Side-chain substitutions in a minibinder against a bacterial NUDIX domain

The binder covered a mixed surface on its target, a bacterial NUDIX domain-containing protein. Loops rich in aromatic residues and proline lay beside strands and helices bearing lysines and glutamates. Nothing was measured at the bench: every structure and outcome described here was computed.

Target sequence: MAGERSVGLLLYRKRPPEGHVEVLIAKMGGPFWANKHAHSWTVPKGLVTEADADDAAAAEREFAEEMGRSAPPGTSADLGTSRSGSKTIVVLAREGDFDADDIVSNTFEVEWPPRSGLVQQFPEVERASWVTPQDARQLLAKSQTVFIDRLLELLANTGEVSG

Starting binder, 83 residues in three helices: QRLEDYANELRWALLWIIDLYKEAEDNSDLRAILVRLYNRAQALLASVRRAAAAGVDFVDEEAMDDLFDEAQDVYKRMVRKRR

Folding the sequences together gives this model.
Amino acid sequence: MAGERSVGLLLYRKRPPEGHVEVLIAKMGGPFWANKHAHSWTVPKGLVTEADADDAAAAEREFAEEMGRSAPPGTSADLGTSRSGSKTIVVLAREGDFDADDIVSNTFEVEWPPRSGLVQQFPEVERASWVTPQDARQLLAKSQTVFIDRLLELLANTGEVSG
Amino acid sequence: QRLEDYANELRWALLWIIDLYKEAEDNSDLRAILVRLYNRAQALLASVRRAAAAGVDFVDEEAMDDLFDEAQDVYKRMVRKRR
């Protein structure tokens, strides 16, 4: 059995008139994350399944399942990997727009605390937001902040980042 | 105190992982992941207990966040497959 592989899609956009970069990130829902703010956000991502043709297909499927709507179409750039515990996180970058205020998140029920008799309901994704790269570094899980640096390097090397 | 709160979260994670394992009875791949998560949660709990016994305020917070993220990934896979 191979180690776990999780794939995410990091959407970015350039805001007129200066072209400043923003990235789309999602606040993780659930009992462990509900009272955290810093380092409690994620690139929309999830585990690869054997039904996925490749990483891009997995990233698109997970994005749609978590955000409630398909990602905008476009070319994806591979930002490489990061280690997170026993799994490999892969992030693909794509330029595109998405209405962060109009996500549809599935909810789950869990008895929390365990064995308490208290069944609580949590969203899988609490909310989504377009943020600056600086804010993304403070909000994303620490294993994922490297992808912001790699995105900015990629855009600077192609002349796509103002500033 | 901070170490006690982390130990409680890890005990709760262990119980939740057990419940997920029971629910994954027909999925050997998810069960294998859950066994690894259980072992990692146990190791983290042992580390927190050692720090408490030594009077050292240390927790590998990134490892805890990774554990919880991975447990929720498994949960999401289980509920989506049931539907």

Each design was made from the running best and compared with it.

1. R36L replaced an arginine in the binder's second helix that formed a salt bridge with target Glu4. Predicted binding was essentially unchanged. The leucine found no consistent partner, suggesting that the bridge was dispensable, and the substitution was not retained.

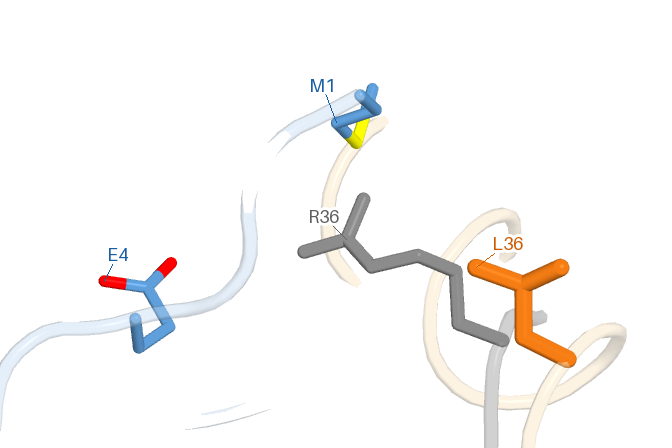
R36L near target Met1 and Glu4, with the old side chain in gray, the new one in orange and target residues in blue. Dashes in these pictures mark polar contacts in a single prediction; the description keeps to bonds found in a majority of the models.

2. D66Y/V74N altered the third helix, where binder Asp66 hydrogen-bonded to target Ser84 and the Gly85 backbone, and binder Val74 grazed target Leu47. The design scored below the running best and was dropped. The tyrosine lay against target Ser84, Gly85 and Ser143 without those bonds, while the asparagine made no lasting contact. A bulky ring may have fitted poorly, or a polar replacement for valine may have unsettled the helix; the two effects could not be separated.

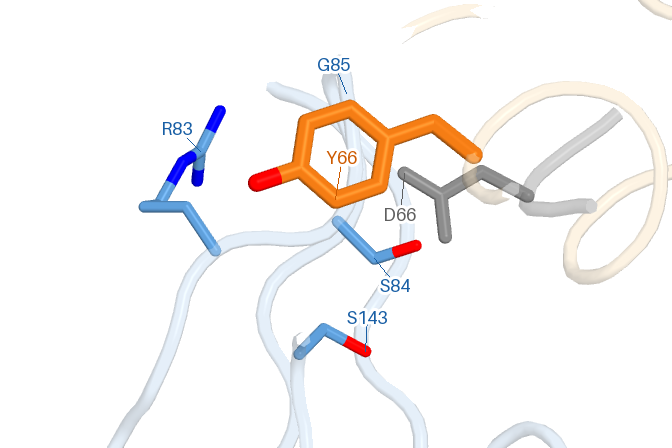
D66Y beside target Arg83, Ser84, Gly85 and Ser143.

3. R36F exchanged the binder arginine that paired with target Glu4 for an aromatic residue. The design scored level with the running best. The ring reached target Met1 and Ser86, but as arginine, leucine and phenylalanine all served alike, this position probably contributed little.

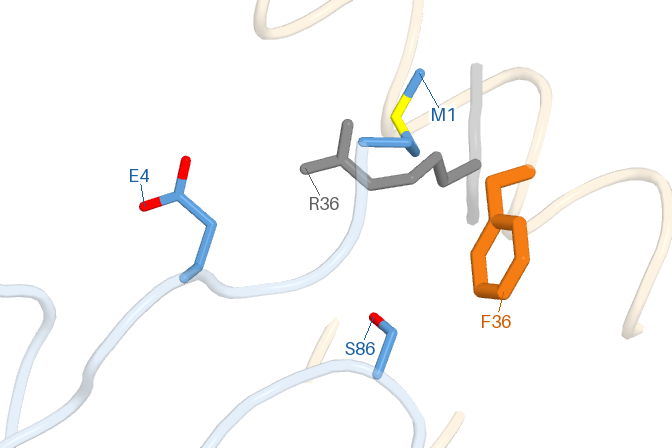
R36F with target Met1, Glu4 and Ser86.

4. D73Q neutralized a third-helix aspartate that bridged to target Lys45 and Lys87 and touched Leu47. Predicted binding held steady. The glutamine kept only the Leu47 contact, and binder Asp69, which paired with the same lysines, may have made the lost charge redundant.

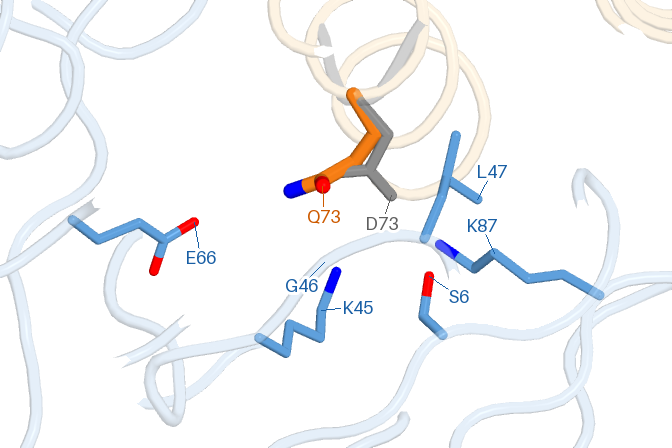
D73Q among target Lys45, Leu47 and Lys87.

5. W12F shrank a first-helix tryptophan that rested on the target loop of Trp112, Pro113 and Pro114. There was no appreciable change in predicted binding. Phenylalanine met the same residues, so a single ring apparently sufficed to cover them.

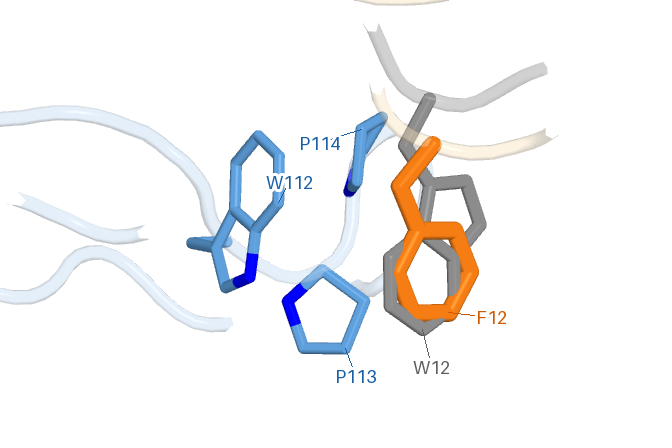
W12F against target Trp112, Pro113 and Pro114.

6. L15I/R80K changed binder Leu15, which touched target Pro114 and Arg115, and binder Arg80, which bridged to target Glu62, Glu65 and Glu124 while lying near the like-charged Arg61. The pair scored about the same as the running best. Isoleucine preserved the leucine's contacts, whereas lysine bridged only to target Glu65. The full arginine network seemed unnecessary, although relief from repulsion could have offset its loss.

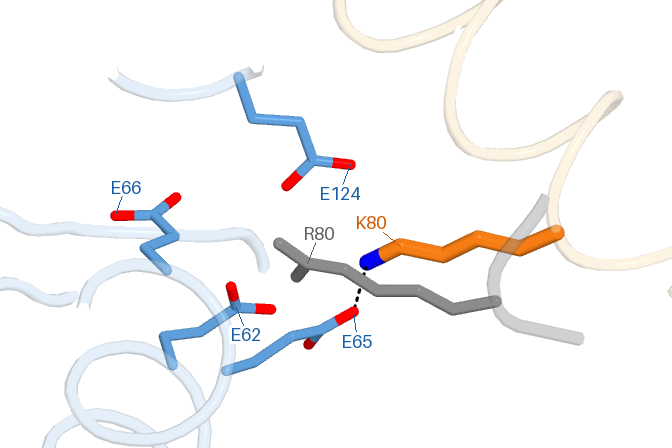
R80K facing target Glu62, Glu65, Glu66 and Glu124.

7. F68M/Q72W replaced binder Phe68, which lay against target Phe32 and Trp33, and binder Gln72, which hydrogen-bonded to the target's Gly29 backbone. Predicted binding was neither stronger nor weaker. The new tryptophan contacted target Met28, Trp33, Thr42 and Val125 and bonded to the backbone at Gly29 and Glu124, while the methionine held only Phe32. Contacts lost elsewhere, including that of binder Trp16 with target Val110, may have cancelled any benefit.

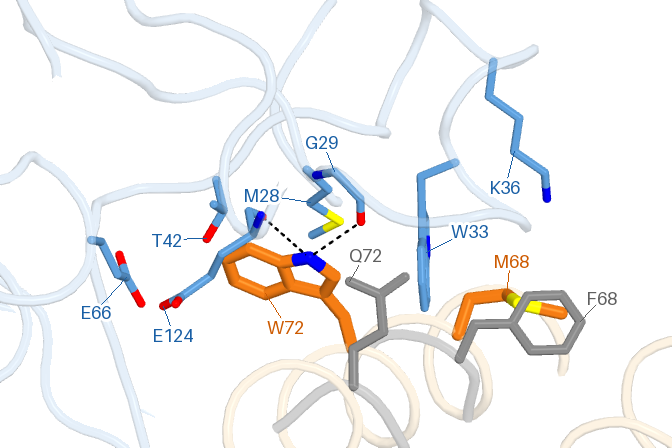
F68M/Q72W near target Met28, Gly29, Trp33, Thr42 and Glu124.

8. F68M alone removed the binder ring adjoining target Phe32 and Trp33. This design matched the running best. Here methionine touched both aromatics, so a flexible hydrophobic chain could apparently stand in for the ring. The starting sequence remained the running best.

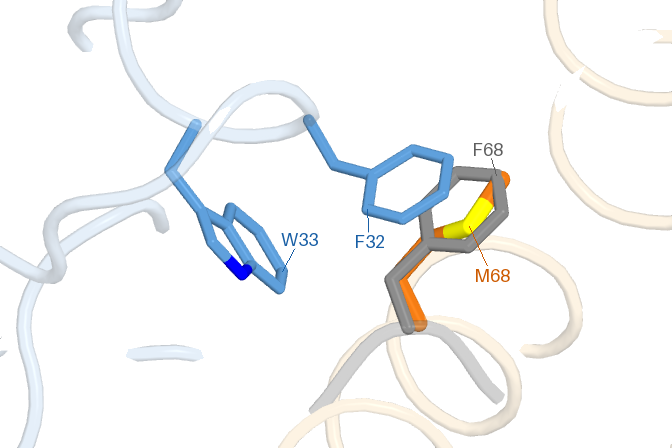
F68M beside target Phe32 and Trp33.

9. W12Y put a phenol in place of the binder indole on target Trp112, Pro113 and Pro114. Predicted binding stayed where it was. Tyrosine covered the same loop, and its hydroxyl gained no hydrogen bond to the target, consistent with a site indifferent to the type of ring.

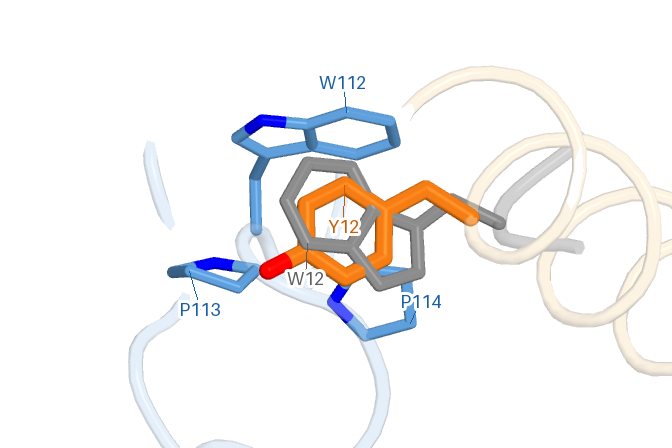
W12Y against target Trp112, Pro113 and Pro114.

10. R77Q removed the charge from a third-helix arginine in contact with target Leu47. The design scored on a par with the running best. Glutamine only brushed the leucine, which suggested that this contact carried little weight.

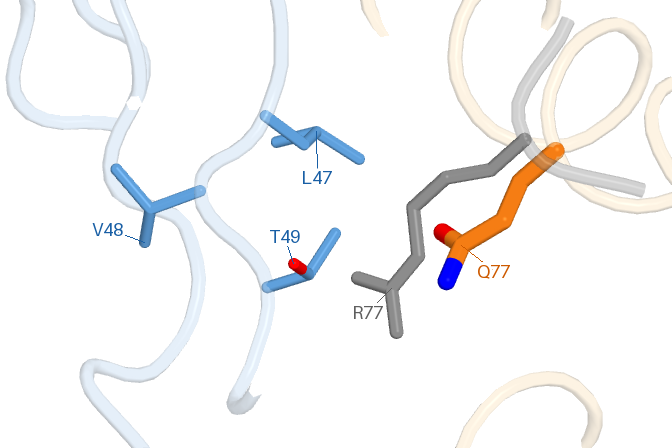
R77Q near target Leu47, Val48 and Thr49.

11. D29M replaced a second-helix aspartate that touched target Met1 and sat close to the like-charged Glu50. No difference in predicted binding emerged. Methionine made no persistent contact with the target, so the repulsion it removed had probably been minor.

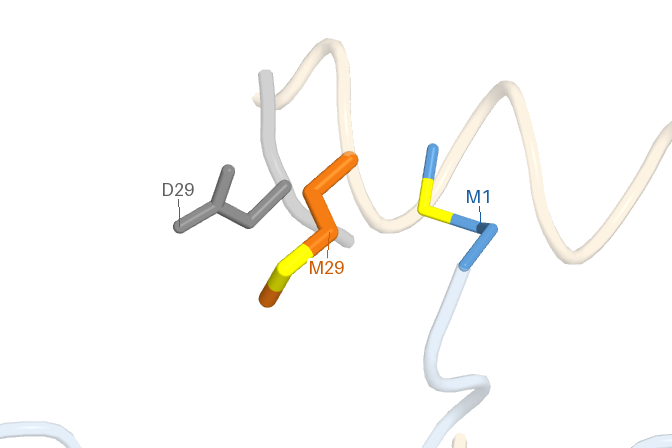
D29M near target Met1.

12. D69E lengthened the third-helix acid that paired with target Lys45 and Lys87. Predicted binding was stronger, and the design became the running best. Glutamate formed the same salt bridges, so the contacts alone did not explain the gain. Its extra methylene may have allowed better geometry, and glutamate also favors helices more than aspartate does.

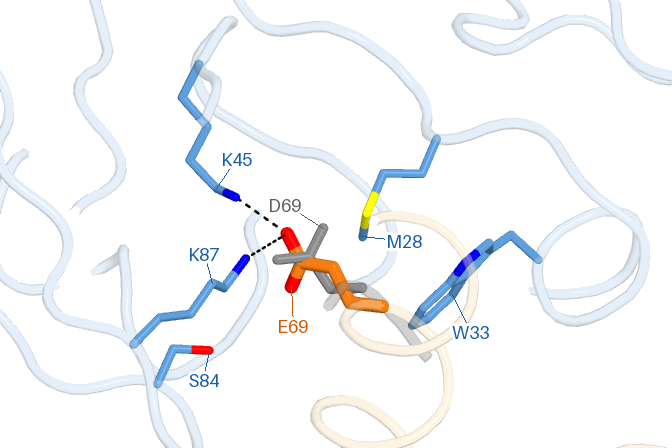
D69E with target Trp33, Lys45, Ser84 and Lys87.

13. Y75F removed the hydroxyl from binder Tyr75, which in the running best touched target Phe108 and hydrogen-bonded to the Glu109 backbone. The design scored above the running best, and the substitution was carried forward with D69E. The phenylalanine nestled among target Gly30, Pro31, Phe108, Phe122 and Pro123. Freed of its polar tip, the ring could presumably settle into this largely nonpolar pocket. Nearby, binder Glu69 lost its bridge to target Lys87.

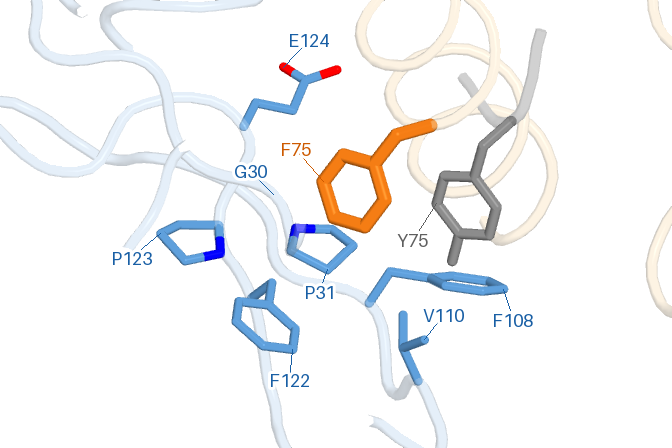
Y75F among target Gly30, Pro31, Phe108, Phe122 and Pro123.

14. W12N/D65E changed binder Trp12, on the target's Trp112 to Pro114 loop, and binder Asp65, which by then touched only target Trp33. The result was stronger predicted binding, and both substitutions entered the running best. Asparagine retained target Trp112 and Pro114 but lost Pro113. The new glutamate reached target Ala141 and Lys142 and hydrogen-bonded to the backbone of Lys142 and Ser143, while binder Glu61 and Glu69 engaged target Lys142 and Gln144, respectively. An acid meeting backbone amides at the start of a helix offered a plausible explanation, but neither substitution was tested alone.

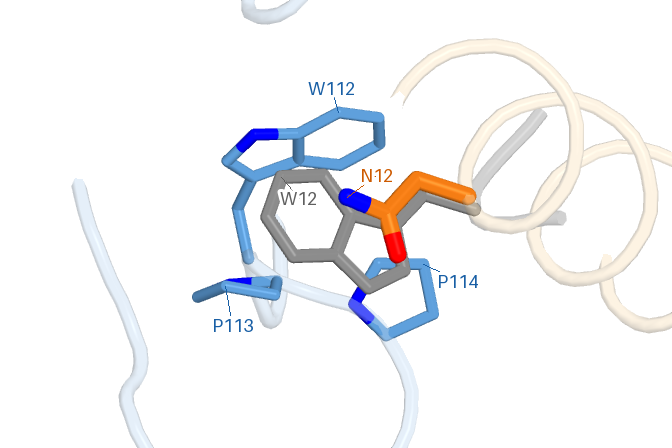
W12N against target Trp112, Pro113 and Pro114.

15. D66E extended the binder aspartate that hydrogen-bonded to target Ser84 and the Gly85 backbone. Predicted binding was much the same, and aspartate was kept. Glutamate still touched both residues but formed neither bond. Loss of those bonds was therefore unlikely to be the whole reason that D66Y/V74N had scored below the start.

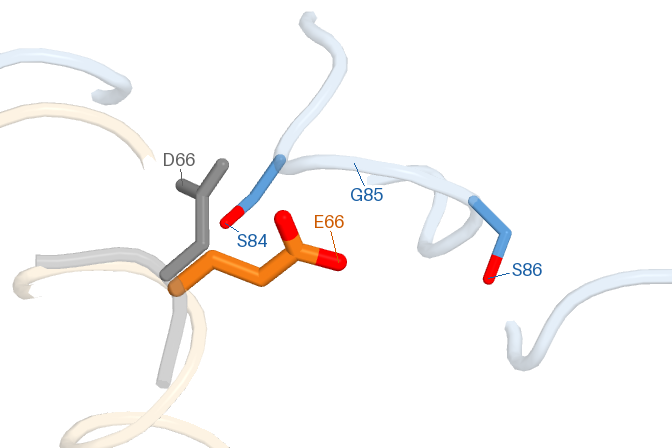
D66E beside target Ser84, Gly85 and Ser86.

16. K76N shortened and neutralized a third-helix lysine that bridged to target Glu66, hydrogen-bonded to the target's Lys45 backbone and lay against Glu124. The design scored far below the running best and was discarded. Asparagine kept only the Glu124 contact. It probably lacked both the reach and the positive charge needed in this acidic site.

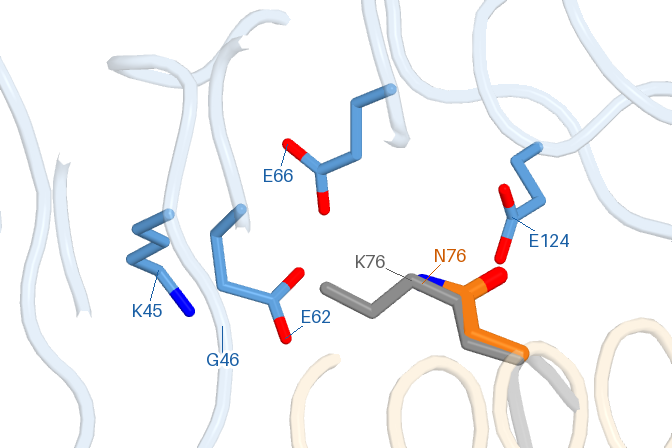
K76N with target Lys45, Glu62, Glu66 and Glu124.

17. F68L/K76I replaced binder Phe68, which touched target Phe32 and Trp33 and bonded to the latter through its own backbone, and binder Lys76, the partner of target Glu66, Glu124 and the Lys45 backbone. Predicted binding was weaker, leaving the running best in place. Leucine kept both aromatic contacts without the hydrogen bond, and isoleucine touched only Glu124. Given K76N and the earlier tolerance of F68M, loss of the lysine was the likelier cause, though this pair did not isolate it.

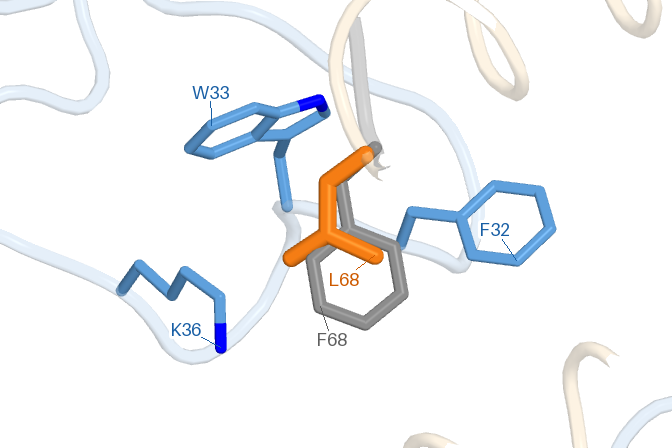
F68L beside target Phe32, Trp33 and Lys36.

The best design overall was design 14, which carried W12N/D65E/D69E/Y75F. It scored far above the starting binder, and its interface was predicted with confidence.

Final sequence: QRLEDYANELRNALLWIIDLYKEAEDNSDLRAILVRLYNRAQALLASVRRAAAAGVDFVDEEAMEDLFEEAQDVFKRMVRKRR

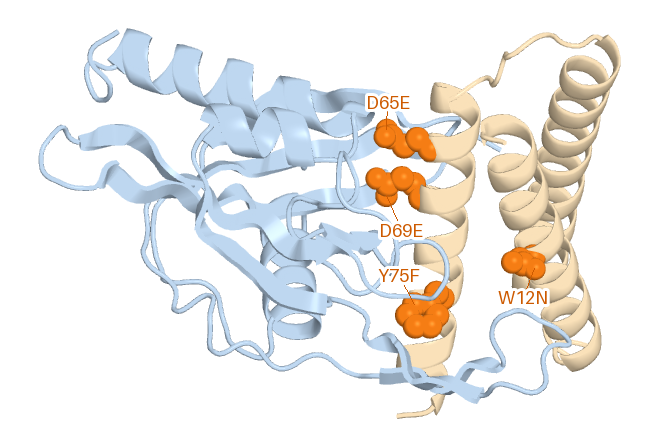
The final complex, with the target in pale blue, the binder in pale orange and the side chains that differ from the start as orange spheres.

Taken together, the predictions favored an interface carried mainly by the binder's third helix. They favored lysine at binder position 76, reaching target Glu66 and the Lys45 backbone; phenylalanine over tyrosine at 75, in the pocket lined by target Pro31, Phe108, Phe122 and Pro123; and glutamate over aspartate at 69, facing target Lys45. Glutamate at binder position 65, against the target backbone at Lys142 and Ser143, was favored only in combination with asparagine at 12. Binder position 68 accepted phenylalanine or methionine against target Phe32 and Trp33, and 66 accepted either acid. In the first helix, Trp16 lay against target Phe32 and Trp112 and Asp19 paired with target Arg115, but neither was varied.

The substitutions tried at binder positions 29, 36, 73 and 77 made little predicted difference, and additional contacts did not by themselves bring stronger predicted binding. The predictions argued most clearly against a shorter, uncharged side chain at binder position 76, and also against combining tyrosine at 66 with asparagine at 74.